# Changes to a helical minibinder against a flavodoxin

The target is a flavodoxin from Candidatus Thermoplasmatota: MRILIIYASIHHGNTEKIARAIADEMGADIVKARDVDVEKIKEYDVIGFGSGIYFFKHHKSILNLVDKLPETAKDAFIFSTKGGTPDFINHRALRKKLLSKGFRILSEFSCKGYDTYGILRLIGGINKGKPGVKEIEKAREFARKLKEMLS

The starting design is a 73-residue minibinder: SRRARRLFRELRRKKREAFRLFRRLVRGGEEVDDEFRELFEEMQELLKELIKEDPSEEVRRRARFLHSFFFSE

Co-folded model of the target and the binder:
Amino acid sequence: MRILIIYASIHHGNTEKIARAIADEMGADIVKARDVDVEKIKEYDVIGFGSGIYFFKHHKSILNLVDKLPETAKDAFIFSTKGGTPDFINHRALRKKLLSKGFRILSEFSCKGYDTYGILRLIGGINKGKPGVKEIEKAREFARKLKEMLS
Amino acid sequence: SRRARRLFRELRRKKREAFRLFRRLVRGGEEVDDEFRELFEEMQELLKELIKEDPSEEVRRRARFLHSFFFSE
């Protein structure tokens, strides 16, 4: 079984840290959304999709990538680094797009991420230090549960 | 200051609008991306001015709350 993790990480590498922890735990290949070769997607059985949250949705590079994918019967999982909004909102757009492409969504994960976007720079940001050791371990636990589900 | 009080009032109005847009999104799955983006930019400009006028912890708490409402990376 081959696993690919596709991520977009724009500012502080928050999502990259999470993506790498999950990939390490699952033995998955990892790639940035902008670098994905759509033809090679067919080589994978399970695909993880993740990014930070922008205006209650995943980054456009993730959403636009899914729009380009052919219909499939593959498994997916969703992850994000977020501020304060709940996953049922933040993951809605990506979940809908993946389902419309025929993916089965196995599980979803999120954790807080350090954010200094815009005005937050002037006041020192929010969630400083996150994702830290605690968030990384939660991501690894998520990955282990996915592996159990897939075995 | 009088300017700071005006900025707080404007920010409060924008905050109410943000909650109205959020309810539309939650209840109906309505796409309000452009409206959220415009509102965020307006609120960000108000907060930049307010920090100059009143760099208090209250202003910082408002900035953290409003910003985390819209996104994180």

The site includes a target loop bearing F55, F56 and K57, next to Y54. It extends to a glycine-rich turn at G83–T85, a helix carrying I89, and a greasy patch formed by Y117, I119, L120 and I123. The binder meets it with three helices and a short tail. All structures and outcomes are computed, not measured: each shift in binding reflects how a structure prediction rates the variant's interface.

## Step 1: V26Y/E31R/R60A

V26Y/E31R/R60A is predicted to destabilize the complex. Binder V26 packed on target I89, R60 lay against target I123, and E31 grazed target K57. The variant has no reliable pose. Crowding, charge repulsion or lost packing could each be responsible.

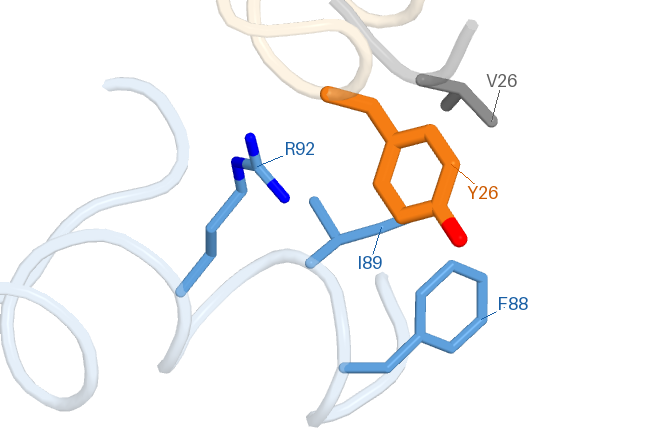
V26Y near target F88, I89 and R92, with the old side chain gray, the new one orange and target residues blue. Each close-up shows one of several predicted models, with close polar atoms joined by dashes; a bond that most other predictions lack is treated as absent in the text.

## Step 2: H67Y

For H67Y, modelled binding worsens. The histidine, in helix 3, hydrogen-bonded to the backbone of target Y117 and packed on Y117 and L120. The variant cannot be placed with confidence; the longer ring may not fit in this arrangement of the helices.

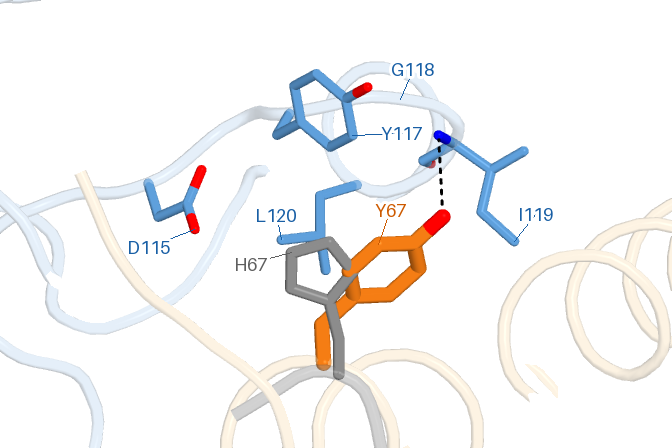
H67Y beside target Y117, I119 and L120.

## Step 3: F22Y

F22Y reads as a predicted loss for binding. Binder F22, in helix 1, packed on target F56 and I89, and the variant's pose is uncertain. A hydroxyl plausibly costs energy among such nonpolar neighbors.

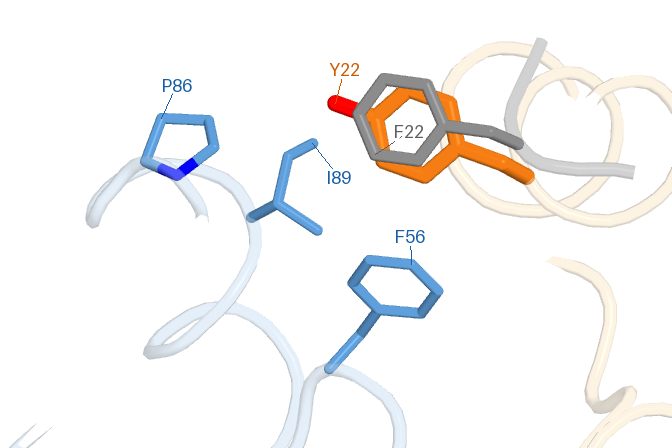
F22Y near target F56, P86 and I89.

## Step 4: K48R/E73P

With K48R/E73P, predicted affinity is neither appreciably gained nor lost. Binder R48 packs on target I119 as the lysine did. At the tail's end, proline gives up the glutamate's hydrogen bonds to target S9, I10 and N14, and rests on target H11, Y54 and D115. Packing may offset the lost bonds. The starting design is kept.

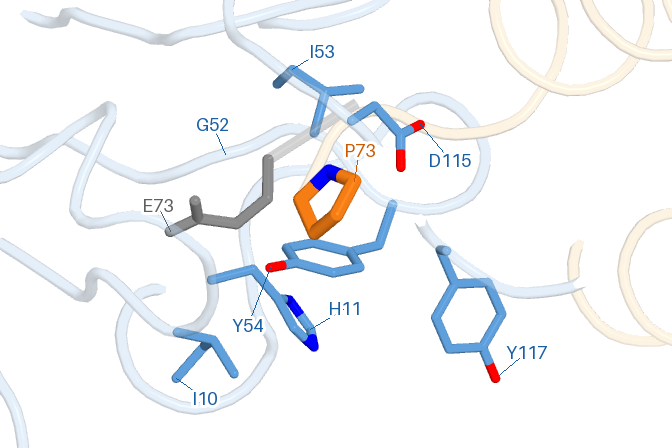
E73P among target H11, Y54 and D115.

## Step 5: F36A/H67Y

With F36A/H67Y in place, the binder is expected to outbind the best design so far, and both changes are carried forward. Position 36, in helix 2, moves from target F56 to F55, while binder A18 and L21 also reach F55. Binder Y67 packs on target I119, without the histidine's backbone bond. Since H67Y alone lost ground, removing the bulky F36 may let the helices settle so that tyrosine fits. F36A is not tested alone.

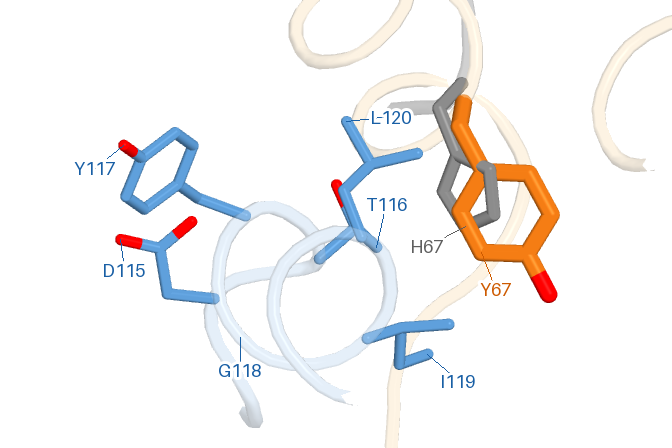
H67Y against the target segment from D115 to L120.

## Step 6: E30L/F69L

E30L/F69L is predicted to destabilize the complex severely, leaving no dependable pose. Binder E30, in a loop, had no stable contact. F69 packed on target G84 and T85, with a main-chain bond to G84. A flat ring may cover this turn better than leucine, although the changes are not separated.

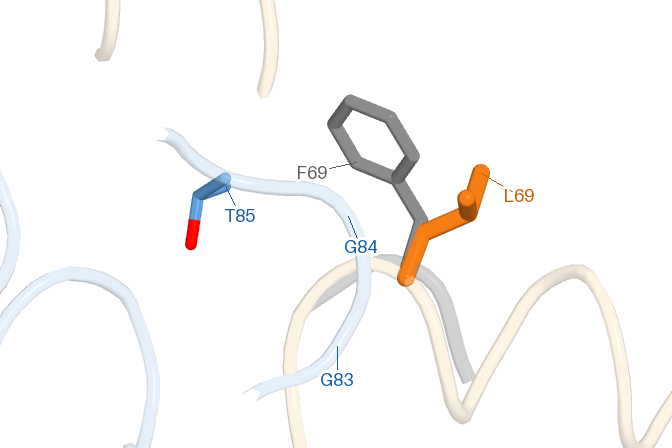
F69L beside target G83, G84 and T85.

## Step 7: L21D/R64P/F70L

For L21D/R64P/F70L, computed binding worsens sharply, and the pose is unresolved. Binder L21 and F70 both packed on target F55 and F56, and R64 on target L120. Each change carries a risk: a charge against aromatic rings, a proline within helix 3, and a smaller contact surface.

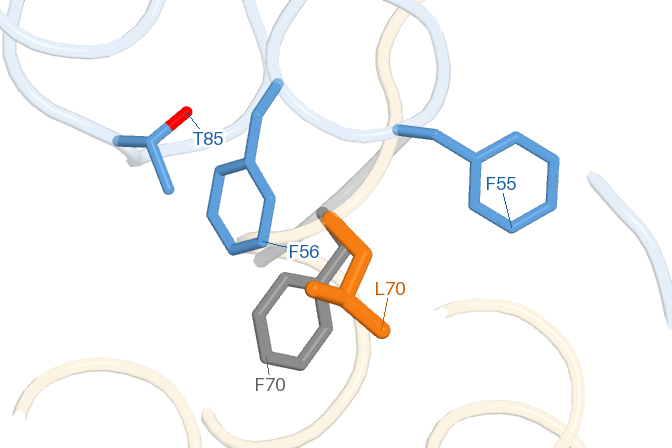
F70L near target F55, F56 and T85.

## Step 8: A36M/I51L

A36M/I51L is a large predicted loss, with no convincing placement. Binder A36 touched target F55, and I51 packed on target L120 and I123. Methionine restores bulk at 36, which may undo the fit reached in step 5, but leucine's different branching could also matter.

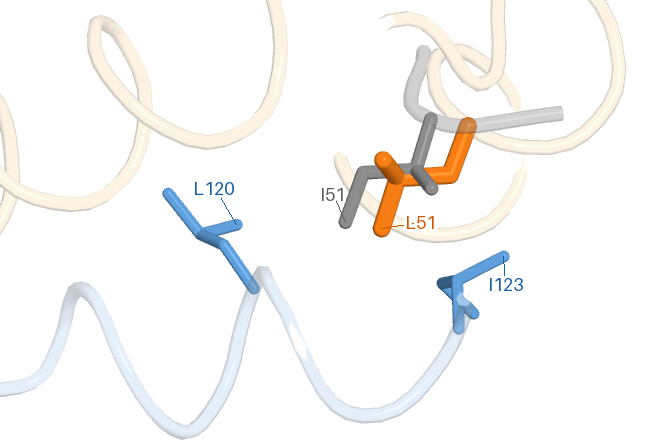
I51L near target L120 and I123, with the variant laid onto the earlier design's pose.

## Step 9: E30L/L39V

As a result of E30L/L39V, predicted affinity falls. Binder E30 had no lasting partner, whereas L39 packed on target F55. Valine is shorter and less suited to a helix, but without a trustworthy pose the cause stays open.

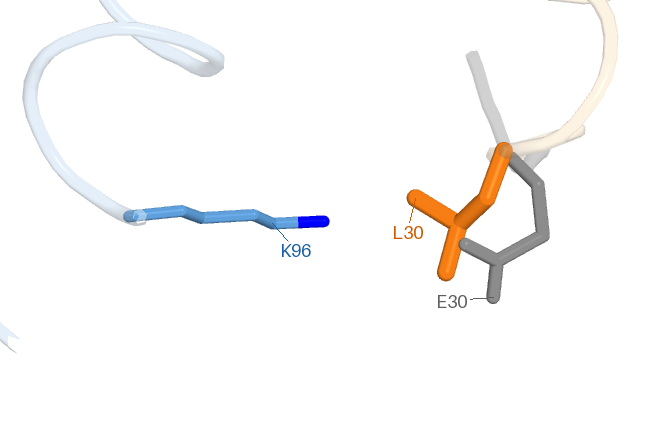
E30L near target K96.

## Step 10: F22M/F71L

With F22M/F71L, the binder is expected to underperform the best design so far. Binder F22 packed on target F56, P86 and I89, and F71 on target Y54 and F55. Both rings give way to aliphatic chains, perhaps loosening the packing, and no clear pose emerges.

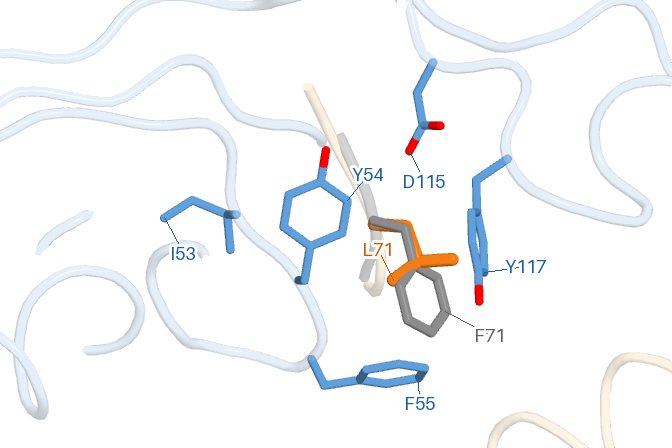
F71L near target Y54, F55 and Y117.

## Step 11: E31R/L47M/E73R

E31R/L47M/E73R destabilizes the modelled complex, whose geometry becomes uncertain. Binder E31 had no regular contact, and L47 packed on target L120. E73 hydrogen-bonded to target S9, Y54 and the backbone of I10 and H11. Such a pocket probably suits a carboxylate better than arginine, though no change is isolated.

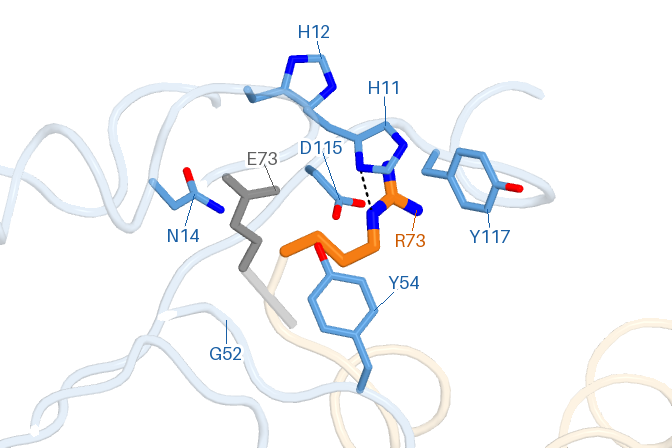
E73R among target H11, N14 and Y54.

## Step 12: D33S/E73P

For D33S/E73P, predicted binding improves, and both changes are kept. Binder D33 had no steady partner, but S33 hydrogen-bonds to target K57. P73 trades most of the glutamate's polar contacts for packing on target H11, Y54 and D115, while its backbone bonds to N14 and T81. Binder A36 and R37 gain contacts with target F56 and F55, as A18 and L21 withdraw. E73P was part of a neutral pair in step 4, so the gain may depend on serine or on the altered background.

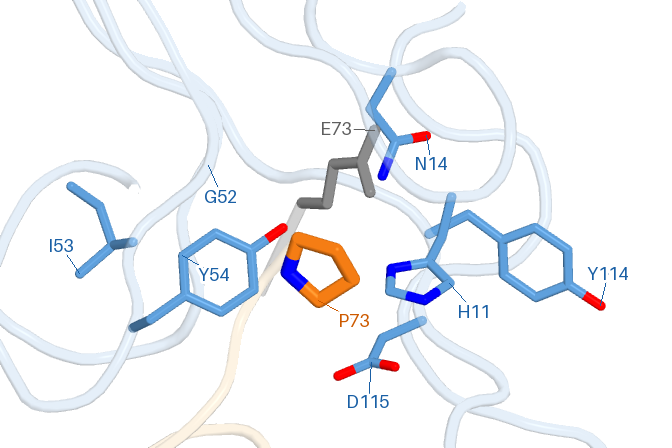
E73P near target H11, N14, Y54 and D115.

## Step 13: A63I

A63I is a predicted gain for binding and is carried forward. The alanine, in helix 3, touched only target I119; isoleucine also reaches L120 and I123. Fuller coverage of this hydrophobic patch likely outweighs the loss of binder F22's contact with target T85 and V32's with F56.

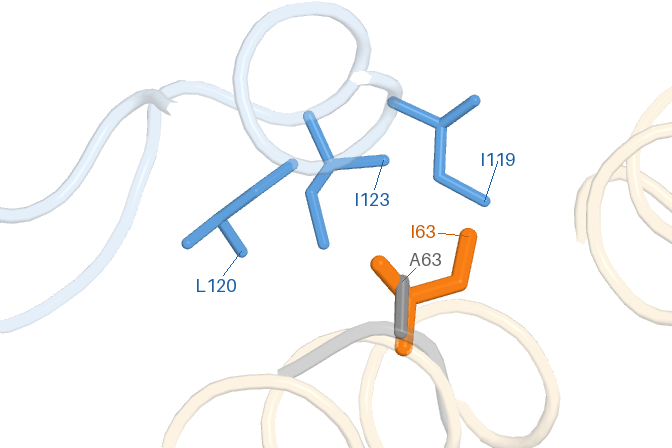
A63I against target I119, L120 and I123.

## Step 14: F40R/R60A

As a result of F40R/R60A, much of the predicted affinity is lost, along with any firm pose. Binder F40 packed on target F55, and R60 on target I123. The pair puts a charge at an aromatic contact and removes a long side chain from the greasy patch; either could hurt.

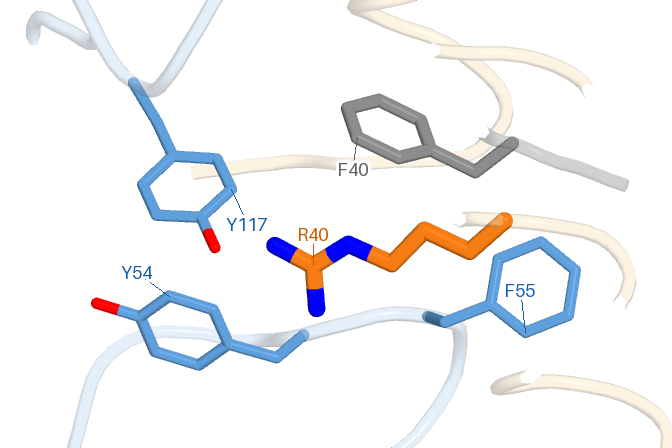
F40R near target Y54, F55 and Y117.

## Step 15: Y67W

With Y67W, the binder is expected to fall far short of the best design so far. Tryptophan still packs on target I119 and L120, but loses tyrosine's contact with Y117 and its bond to the I119 backbone. Binder I63 also leaves target L120, and S68 loses its bond to the backbone of target G84. Despite new contacts elsewhere, the larger ring seems to unseat helix 3.

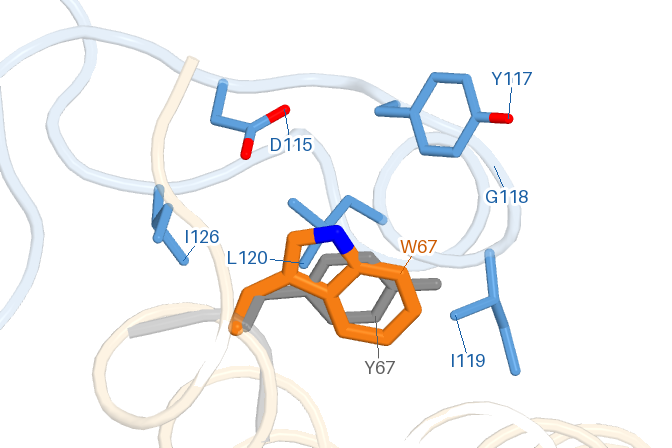
Y67W among target Y117, I119, L120 and I126.

## Step 16: E31D/K48R/F71L

E31D/K48R/F71L is predicted to stabilize the complex, and all three changes are kept. Binder D31 forms a salt bridge with target K57 that E31 lacked, and neighboring V32 and S33 engage target F56 and the F55 backbone. Binder R48 stays on target I119, and L71 keeps the ring's contacts with target Y54, F55 and Y117. The salt bridge is a plausible but unisolated cause. The tolerance of leucine here casts suspicion on F22M in step 10.

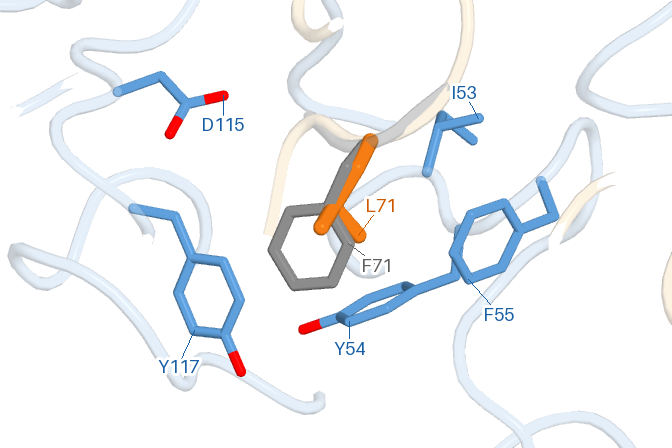
F71L against target Y54, F55 and Y117.

## Step 17: F40L/P73Y

For F40L/P73Y, modelled binding worsens greatly. Binder L40 keeps target F55 and adds Y117, while Y73 adds packing on target D115 and backbone bonds to N14 and T81. These local gains do not explain the outcome. As in step 15, however, binder I63 leaves target L120, and Y67 and S68 lose their bonds to the target backbone at I119 and G84, again suggesting a displaced helix 3.

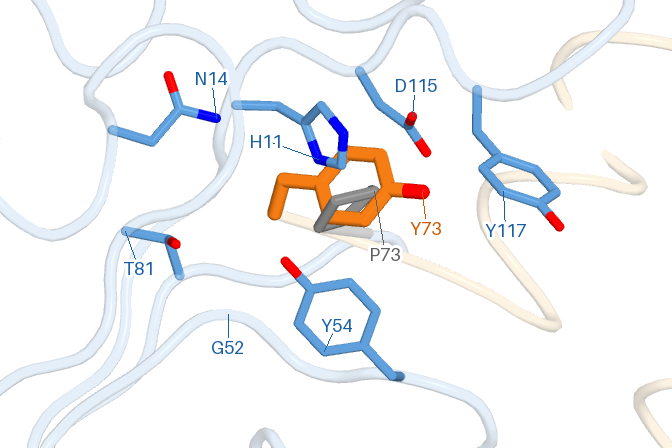
P73Y among target H11, Y54, D115 and Y117.

## The final design

The overall best comes from step 16 and carries E31D/D33S/F36A/K48R/A63I/H67Y/F71L/E73P. Its interface is modelled with confidence, and its predicted binding is far better than that of the starting design.

Final sequence: SRRARRLFRELRRKKREAFRLFRRLVRGGEDVSDEARELFEEMQELLRELIKEDPSEEVRRRIRFLYSFFLSP

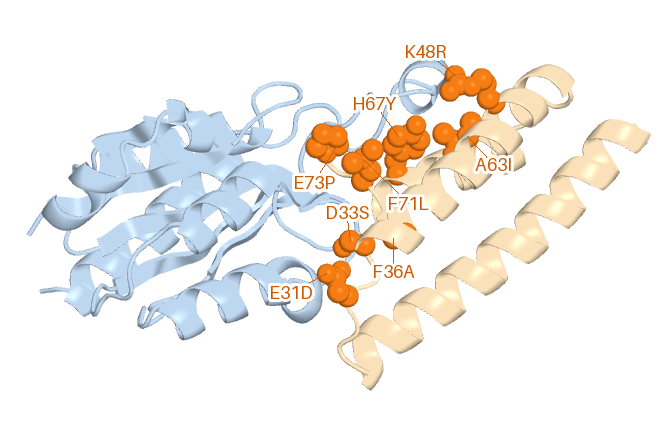
The final complex, with the target pale blue, the binder pale orange and side chains that differ from the start as orange spheres.

## What this target wants from a binder

The predictions favor nonpolar cover for target F55 and F56, supplied by phenylalanines at binder positions 22, 40, 69 and 70, with a small residue at 36. On the target's I119–L120–I123 patch, they favor isoleucine at binder 63 and tyrosine at 67, the latter only once 36 is alanine. Short polar residues at binder 31 and 33 suit target K57. Leucine at binder 71 and proline at 73 are accommodated against target Y54, while backbone hydrogen bonds from binder 68, 70 and 72 hold the end of the chain.

The predictions disfavor tyrosine at binder 22 and tryptophan at 67. Less certainly, because these changes came in groups, they disfavor arginine at 31, renewed bulk at 36, replacement of F40, alanine at 60, and charges against the target's aromatic rings. Added contacts appear not to pay when helix 3 loses its hold on the target backbone.